# Editing a minibinder against a MarR family regulator

Our target was a MarR family winged helix-turn-helix transcriptional regulator from Acidocella sp.

Target sequence: MPADQLTEELSRLPGFLVRRLHQINQALFAELVAGTGVTSVQLSVLTVIGAKSGQDQSEVAEAVGADRATMASVVARLEAAALLKRSISRQDRRQKLLALTPKGRRVVEKAWPALRATQETLLAPLSTDEQAQFLALLTQLVDEGNNHGRARLKRD

Starting minibinder sequence: MKRIIKRILKRIKKILLKIYVKIMKEILRLAKKEGKPREYGILYQEVDEEFDEILAFIDRELERL

In silico complex, binder last:
Amino acid sequence: MPADQLTEELSRLPGFLVRRLHQINQALFAELVAGTGVTSVQLSVLTVIGAKSGQDQSEVAEAVGADRATMASVVARLEAAALLKRSISRQDRRQKLLALTPKGRRVVEKAWPALRATQETLLAPLSTDEQAQFLALLTQLVDEGNNHGRARLKRD
Amino acid sequence: MKRIIKRILKRIKKILLKIYVKIMKEILRLAKKEGKPREYGILYQEVDEEFDEILAFIDRELERL
């Protein structure tokens, strides 16, 4: 196998391109992080918690597609930063219910306009129709490939 | 025995969470002070990932004990 043919094939593999696109997204997200004090995963977790009261940690993990260990660590750090709080369910004492603090709510409200701007920048090279098609294809791959990942993403 | 080790690990976790909050606040302060939000935002994400790894390891060990 000629090495230059393999290098050309590598550069066009979907997995390679997705990794590079992710790196671009993270670079765009860095300024948001500096302005708000939350990472992408942290913002996702806070957003899900803020959208519906009374969720337990397992429900939030499924909504963001995080495995159990990652979710436990994220929740602990967000609680230590006073962005969320935990309480024990009255119906099931094994459940830990998550809620935003006022500080956490302010962070989500501040972060979302900046997040939208980063996503507009990320997708700006595509037309509106191309962006819609891209999102539909990405969603399909994520939904149908969900069984291969460490954690399942649950969507309604 | 195992009970003593568990107590030590829980103490270490509390200390690490306090250090995390202080370091992350300092990174944000430096980002603003030096006018380098991109560089310090990257650092923030990298440091957060390291703490995630350490804290997840401790939680797994606490479950084993």

Every structure and binding outcome here was predicted by computer, and none was measured in an assay.

## The binder's first helix

Let's begin with L28I. The binder's Leu28 rested against Ala34 and Gly37 of the target. The variant was about as good a predicted binder as the starting design, which remained the incumbent, the best design so far and the basis for the next edit. Ile28 kept only the Ala34 contact, so touching Gly37 from here seemed to matter little.

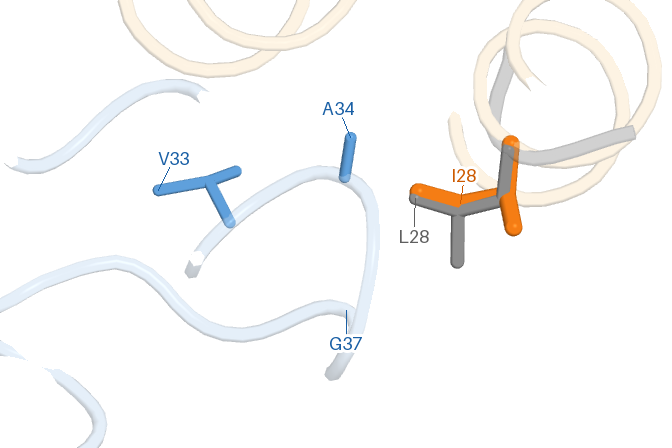
L28I near target Val33, Ala34 and Gly37, with the old side chain in gray, the new one in orange and target residues in blue. Each close-up shows one of several predicted models, with close polar atoms joined by dashes; the discussion ignores those that don't recur across predictions.

V21Y put an aromatic ring where the binder's valine had met target Ala80. This gave a poorer predicted binder. Tyr21 reached both Ala80 and Ala81, so the contacts alone did not explain the decline.

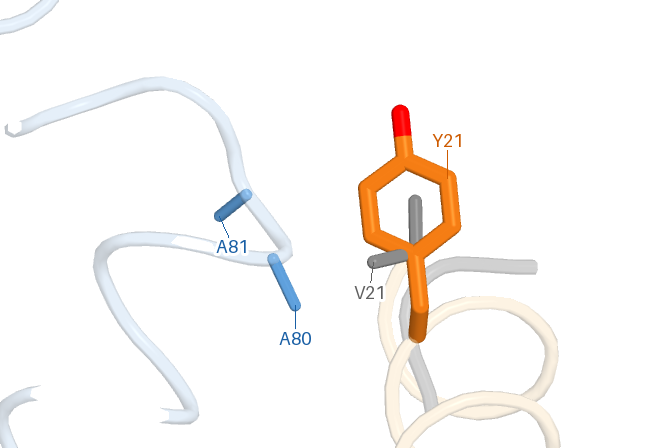
V21Y beside target Ala80 and Ala81.

One turn away, the binder's Leu17 lay against target Ala76 and Arg77. What did L17F do? It made a far poorer predicted binder. The variant could not be placed on the target with confidence, so we can only suspect that the rigid ring did not fit the leucine's space.

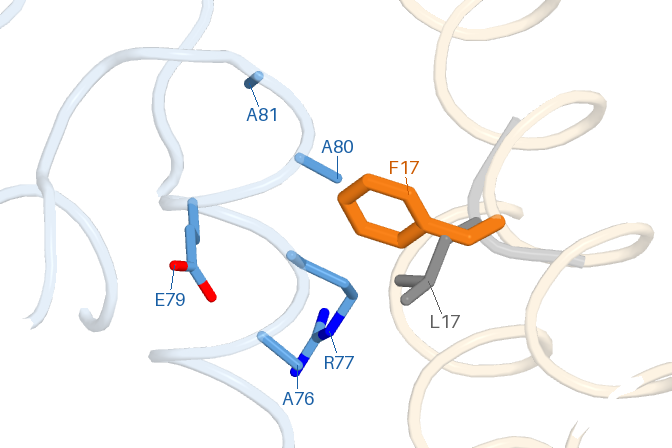
L17F, with the variant laid onto the earlier design's pose, near target Ala76, Arg77, Glu79, Ala80 and Ala81.

## Around target Glu31 and the Gly37 loop

Now to the binder's second helix, where R38K replaced an arginine that only grazed target Ala27, Ala30 and Glu31. The result was a comparable predicted binder, and the incumbent stayed. Lys38 brushed the same residues, suggesting that either long, positive side chain would serve.

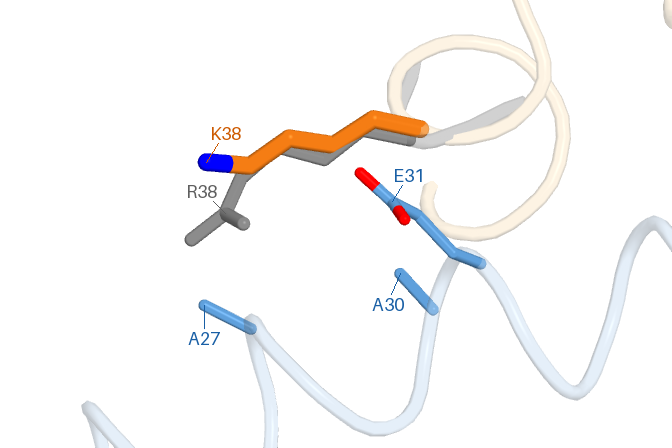
R38K facing target Ala27, Ala30 and Glu31.

Y44M replaced a binder tyrosine that sat against target Val33, Gly37 and Thr39 and hydrogen-bonded to the Gly37 backbone. This variant was a poorer predicted binder. Met44 still touched Val33 and Gly37, but lost Thr39 and, having no hydroxyl, the hydrogen bond. The binder's Asp48 gained a hydrogen bond to Thr39, apparently too little to compensate.

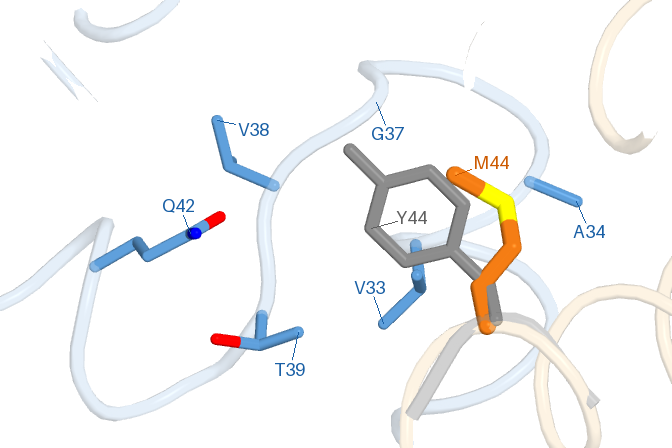
Y44M among target Val33, Gly37, Val38, Thr39 and Gln42.

## The surface around target Arg77

Consider D48Q. The binder's Asp48 touched target Thr39, hydrogen-bonded to Gln42, and held Arg77 through a salt bridge and a backbone hydrogen bond. With glutamine, the design was a far poorer predicted binder. Gln48 bonded to target Gln42 and Ser73, and the pose shifted: binder Leu17 left Ala76 and Arg77 for Ser73, while binder Met24 gained packing against Arg77 and Asp52 lost it. The short, charged aspartate probably helped hold the helices in register.

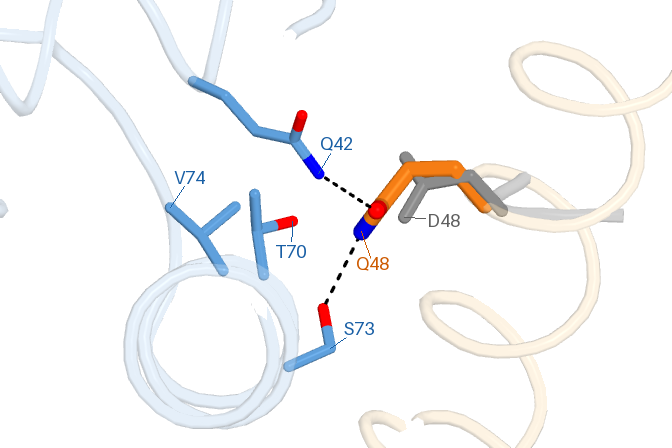
D48Q, with the old binder laid onto the new pose, near target Gln42, Thr70, Ser73 and Val74.

With L17A, the binder's leucine against target Ala76 and Arg77 became an alanine. A far poorer predicted binder resulted. Ala17 reached neither residue and only skimmed Ala80. A lone methyl group was presumably too short to cover this patch.

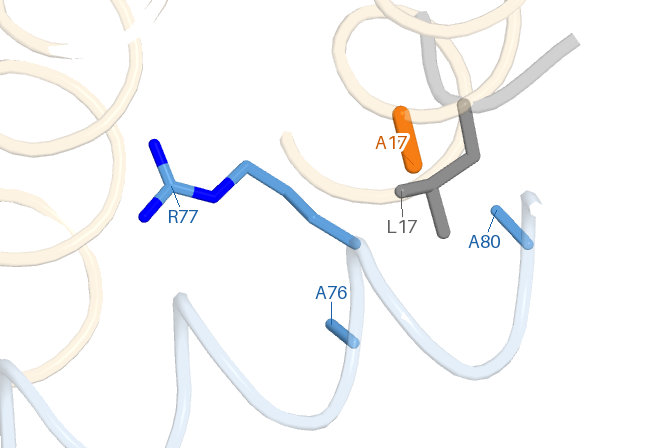
L17A opposite target Ala76, Arg77 and Ala80.

D48S placed a small hydroxyl side chain where the binder's aspartate had linked target Thr39, Gln42 and Arg77. It was a poorer predicted binder than the incumbent. Ser48 hydrogen-bonded to Arg77 but gave up the salt bridge and the other partners. Elsewhere, binder Asp52 lost its hydrogen bond to target Ser73, and binder Arg60 approached the similarly charged target Arg150. Polarity alone seemed no substitute for aspartate's charge and shape.

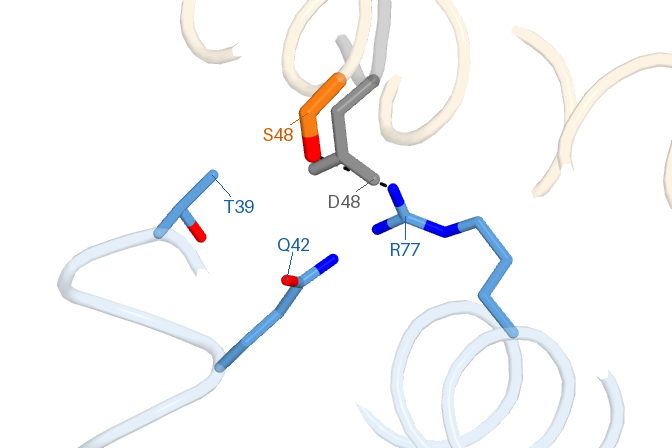
D48S with target Thr39, Gln42 and Arg77.

L17M offered target Ala76 and Arg77 a flexible methionine in place of the binder's branched leucine. The variant came out as a poorer predicted binder. Met17 touched the same residues, leaving no obvious cause in the contacts. Perhaps leucine fitted more snugly, or had less freedom to lose on binding.

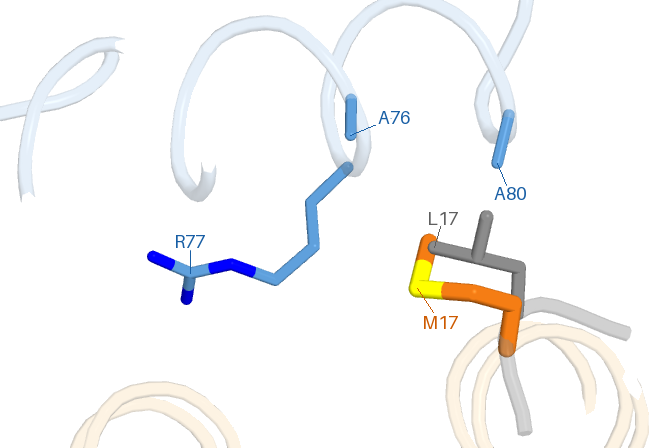
L17M alongside target Ala76, Arg77 and Ala80.

Further along the second helix, L55S changed another binder leucine that leaned on target Arg77. Here we got a poorer predicted binder. Ser55 lost Arg77 and made only glancing contact with Ser73. Remember that arginine has a hydrocarbon stalk as well as a charged tip, and leucine was probably better suited to covering it.

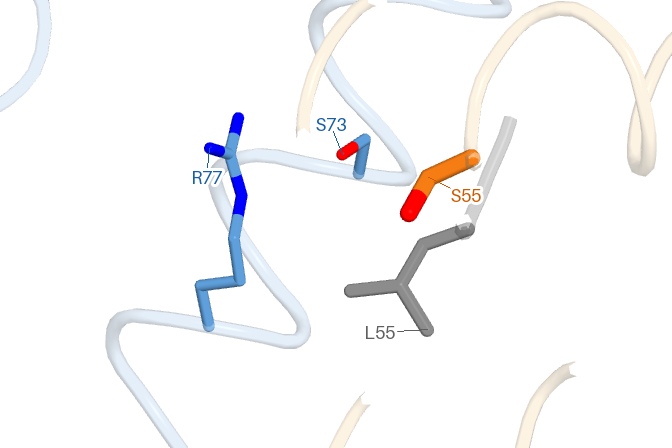
L55S near target Ser73 and Arg77.

Next door, A56P put proline in place of a binder alanine that scarcely reached target Ser73. It was neither a better nor a poorer predicted binder, and the edit was not kept. Pro56 settled against target Ala69 and Ser73. That added packing may have offset the strain proline usually brings to a helix.

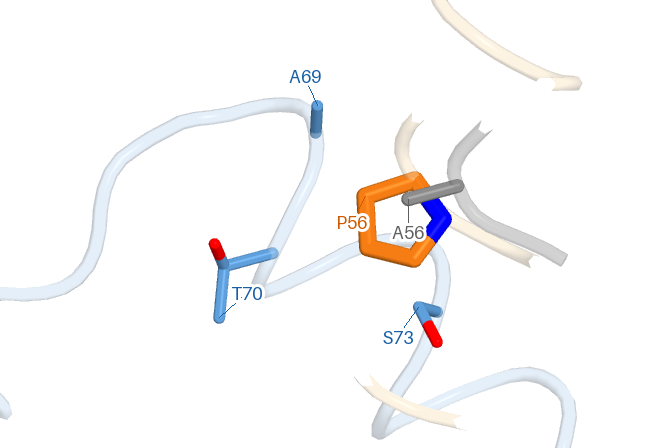
A56P beside target Ala69, Thr70 and Ser73.

What about a negative charge where the binder's Leu17 met target Ala76 and Arg77? L17E produced a far poorer predicted binder. Glu17 formed no salt bridge with Arg77 and merely brushed Ala76. This position seemed to need nonpolar packing, even with a positive charge nearby.

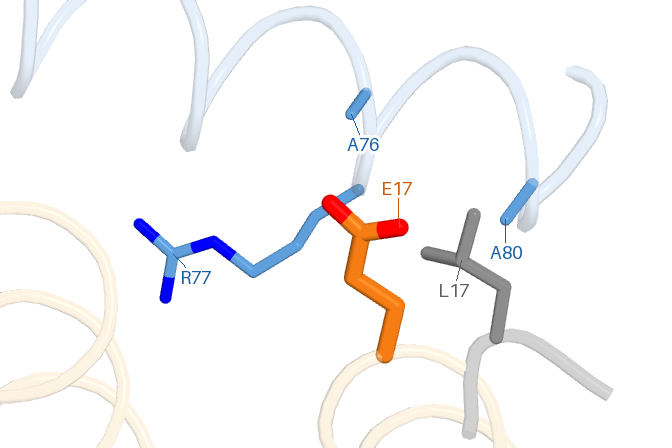
L17E next to target Ala76, Arg77 and Ala80.

## Along the binder's second helix

G41F added a ring at the binder's Gly41, which lightly touched target Ala30, Val33 and Ala34. This was a far poorer predicted binder. No reliable pose emerged, so the new contacts were unknown. Glycine may have allowed the binder and target helices to approach more closely than phenylalanine could.

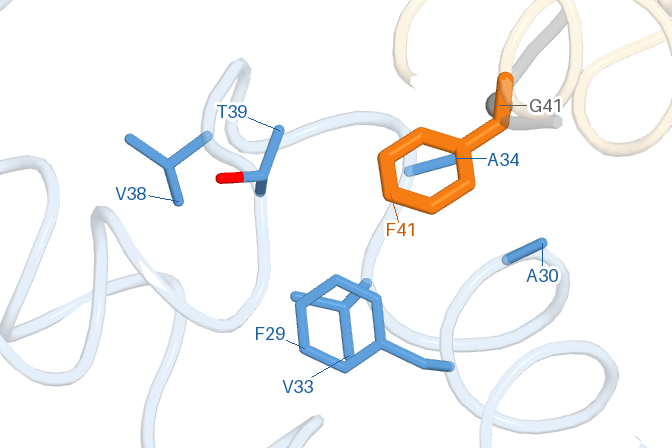
G41F among target Phe29, Ala30, Val33, Ala34, Val38 and Thr39.

F51L took a ring away, at a binder position just within reach of target Ser73 and Arg77. The edit left a poorer predicted binder. Leu51 had no lasting contact with the target. Losing so faint a touch hardly explained the result, though the phenylalanine might also have braced neighbouring binder side chains.

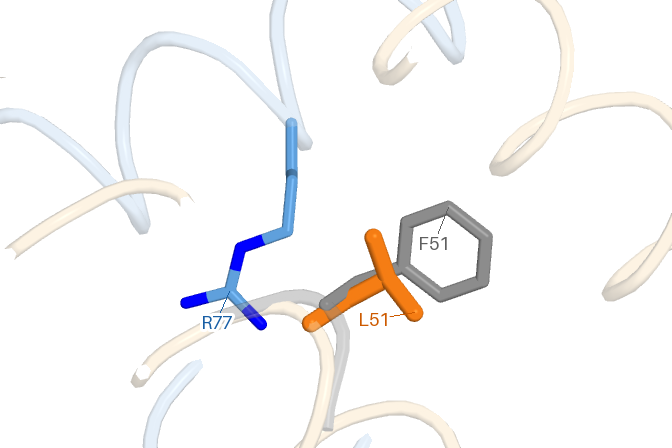
F51L near target Arg77.

Then came D52Q. The binder's Asp52 hydrogen-bonded to target Ser73 and lay against Arg77, forming a salt bridge. The variant was a roughly equal predicted binder, so the starting design remained the incumbent. Gln52 touched target Thr70 and Arg77 and hydrogen-bonded to Ser73 and Arg77, while binder Asp48 lost its backbone hydrogen bond with Arg77. Notice the contrast with position 48: here, neutral contacts apparently could replace the charge.

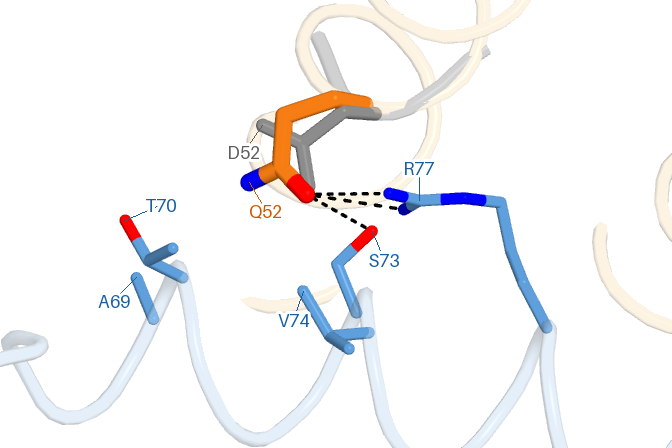
D52Q with target Thr70, Ser73, Val74 and Arg77.

## The edges near target Ala34 and Ala69

L28Q introduced an amide where the binder's leucine had rested on target Ala34 and Gly37. The variant was a better predicted binder and became the incumbent. Gln28 stayed against Ala34 and hydrogen-bonded to its backbone, which neither a leucine nor an isoleucine side chain could do. Meanwhile, binder Arg38 gained packing and a salt bridge with target Glu31, and binder Gln45 met target Ala30. The new hydrogen bond plausibly helped seat this end of the binder.

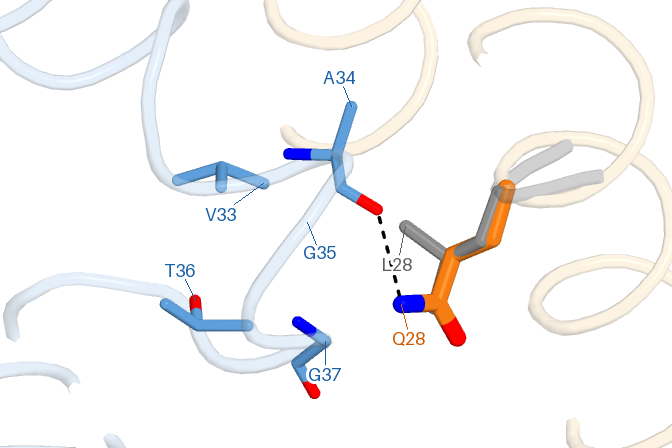
L28Q beside target Val33, Ala34, Gly35, Thr36 and Gly37.

On that background, D59A replaced a binder aspartate that only skirted target Ala72 and Ser73. This made a better predicted binder, and the incumbent now carried L28Q/D59A. Ala59 nestled against target Ala69, while target Ser73 gained a backbone hydrogen bond with binder Asp52 and packing from binder Leu55. Removing a carboxylate that had no charged partner on the target probably let the helix lie closer.

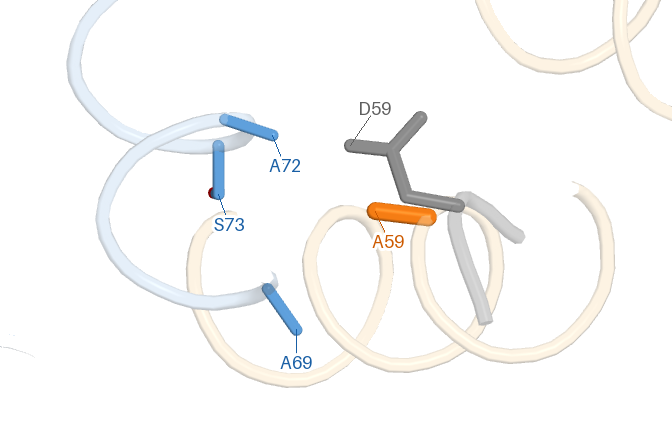
D59A facing target Ala69, Ala72 and Ser73.

K32E reversed the charge of the binder's Lys32, which had no consistent contact with the target. The variant was much the same as a predicted binder, and the incumbent held. Glu32 found no steady partner either, which likely explained why the charge made so little difference.

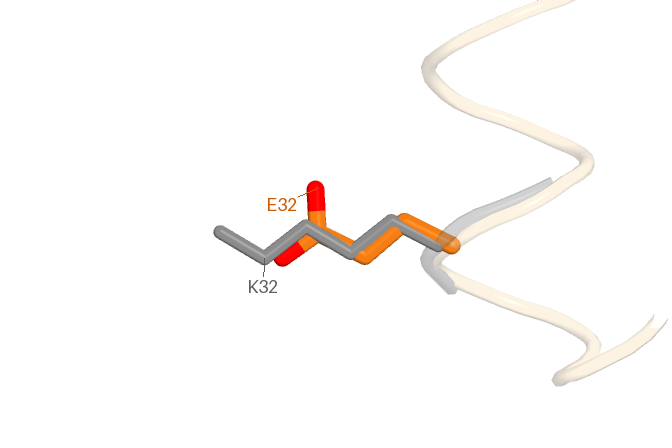
K32E, with no target residue close enough to be drawn.

## The interface as a whole

The best design overall was L28Q/D59A, a far better predicted binder than the start, with a confidently modelled interface.

Final sequence: MKRIIKRILKRIKKILLKIYVKIMKEIQRLAKKEGKPREYGILYQEVDEEFDEILAFIARELERL

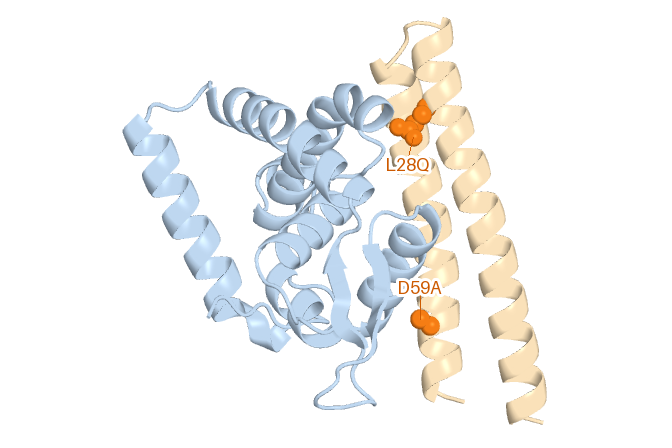
The whole final complex, with the target in pale blue, the binder in pale orange and the side chains changed by L28Q/D59A as orange spheres.

So what did this target want from a binder? The predictions favored surrounding target Arg77 with both charge and nonpolar packing. On the binder, that meant aspartate at 48, leucines at 17 and 55, and a hydrogen-bonding aspartate or glutamine at 52. Binder Tyr20 also touched Arg77 and bonded to target Gln42, though no edit tested it.

Toward the target's Gly37 loop, they favored binder side chains that could hydrogen-bond to the target backbone, namely tyrosine at 44 and glutamine at 28, with glycine retained at 41. At the opposite edge, they favored a small, uncharged alanine at binder position 59, against target Ala69.

The changes to avoid, by these predictions, were aromatic bulk at binder positions 17, 21 and 41, a tiny, more flexible or charged replacement for Leu17, a neutral residue at 48, a small polar one at 55, and the loss of the ring at 44 or 51.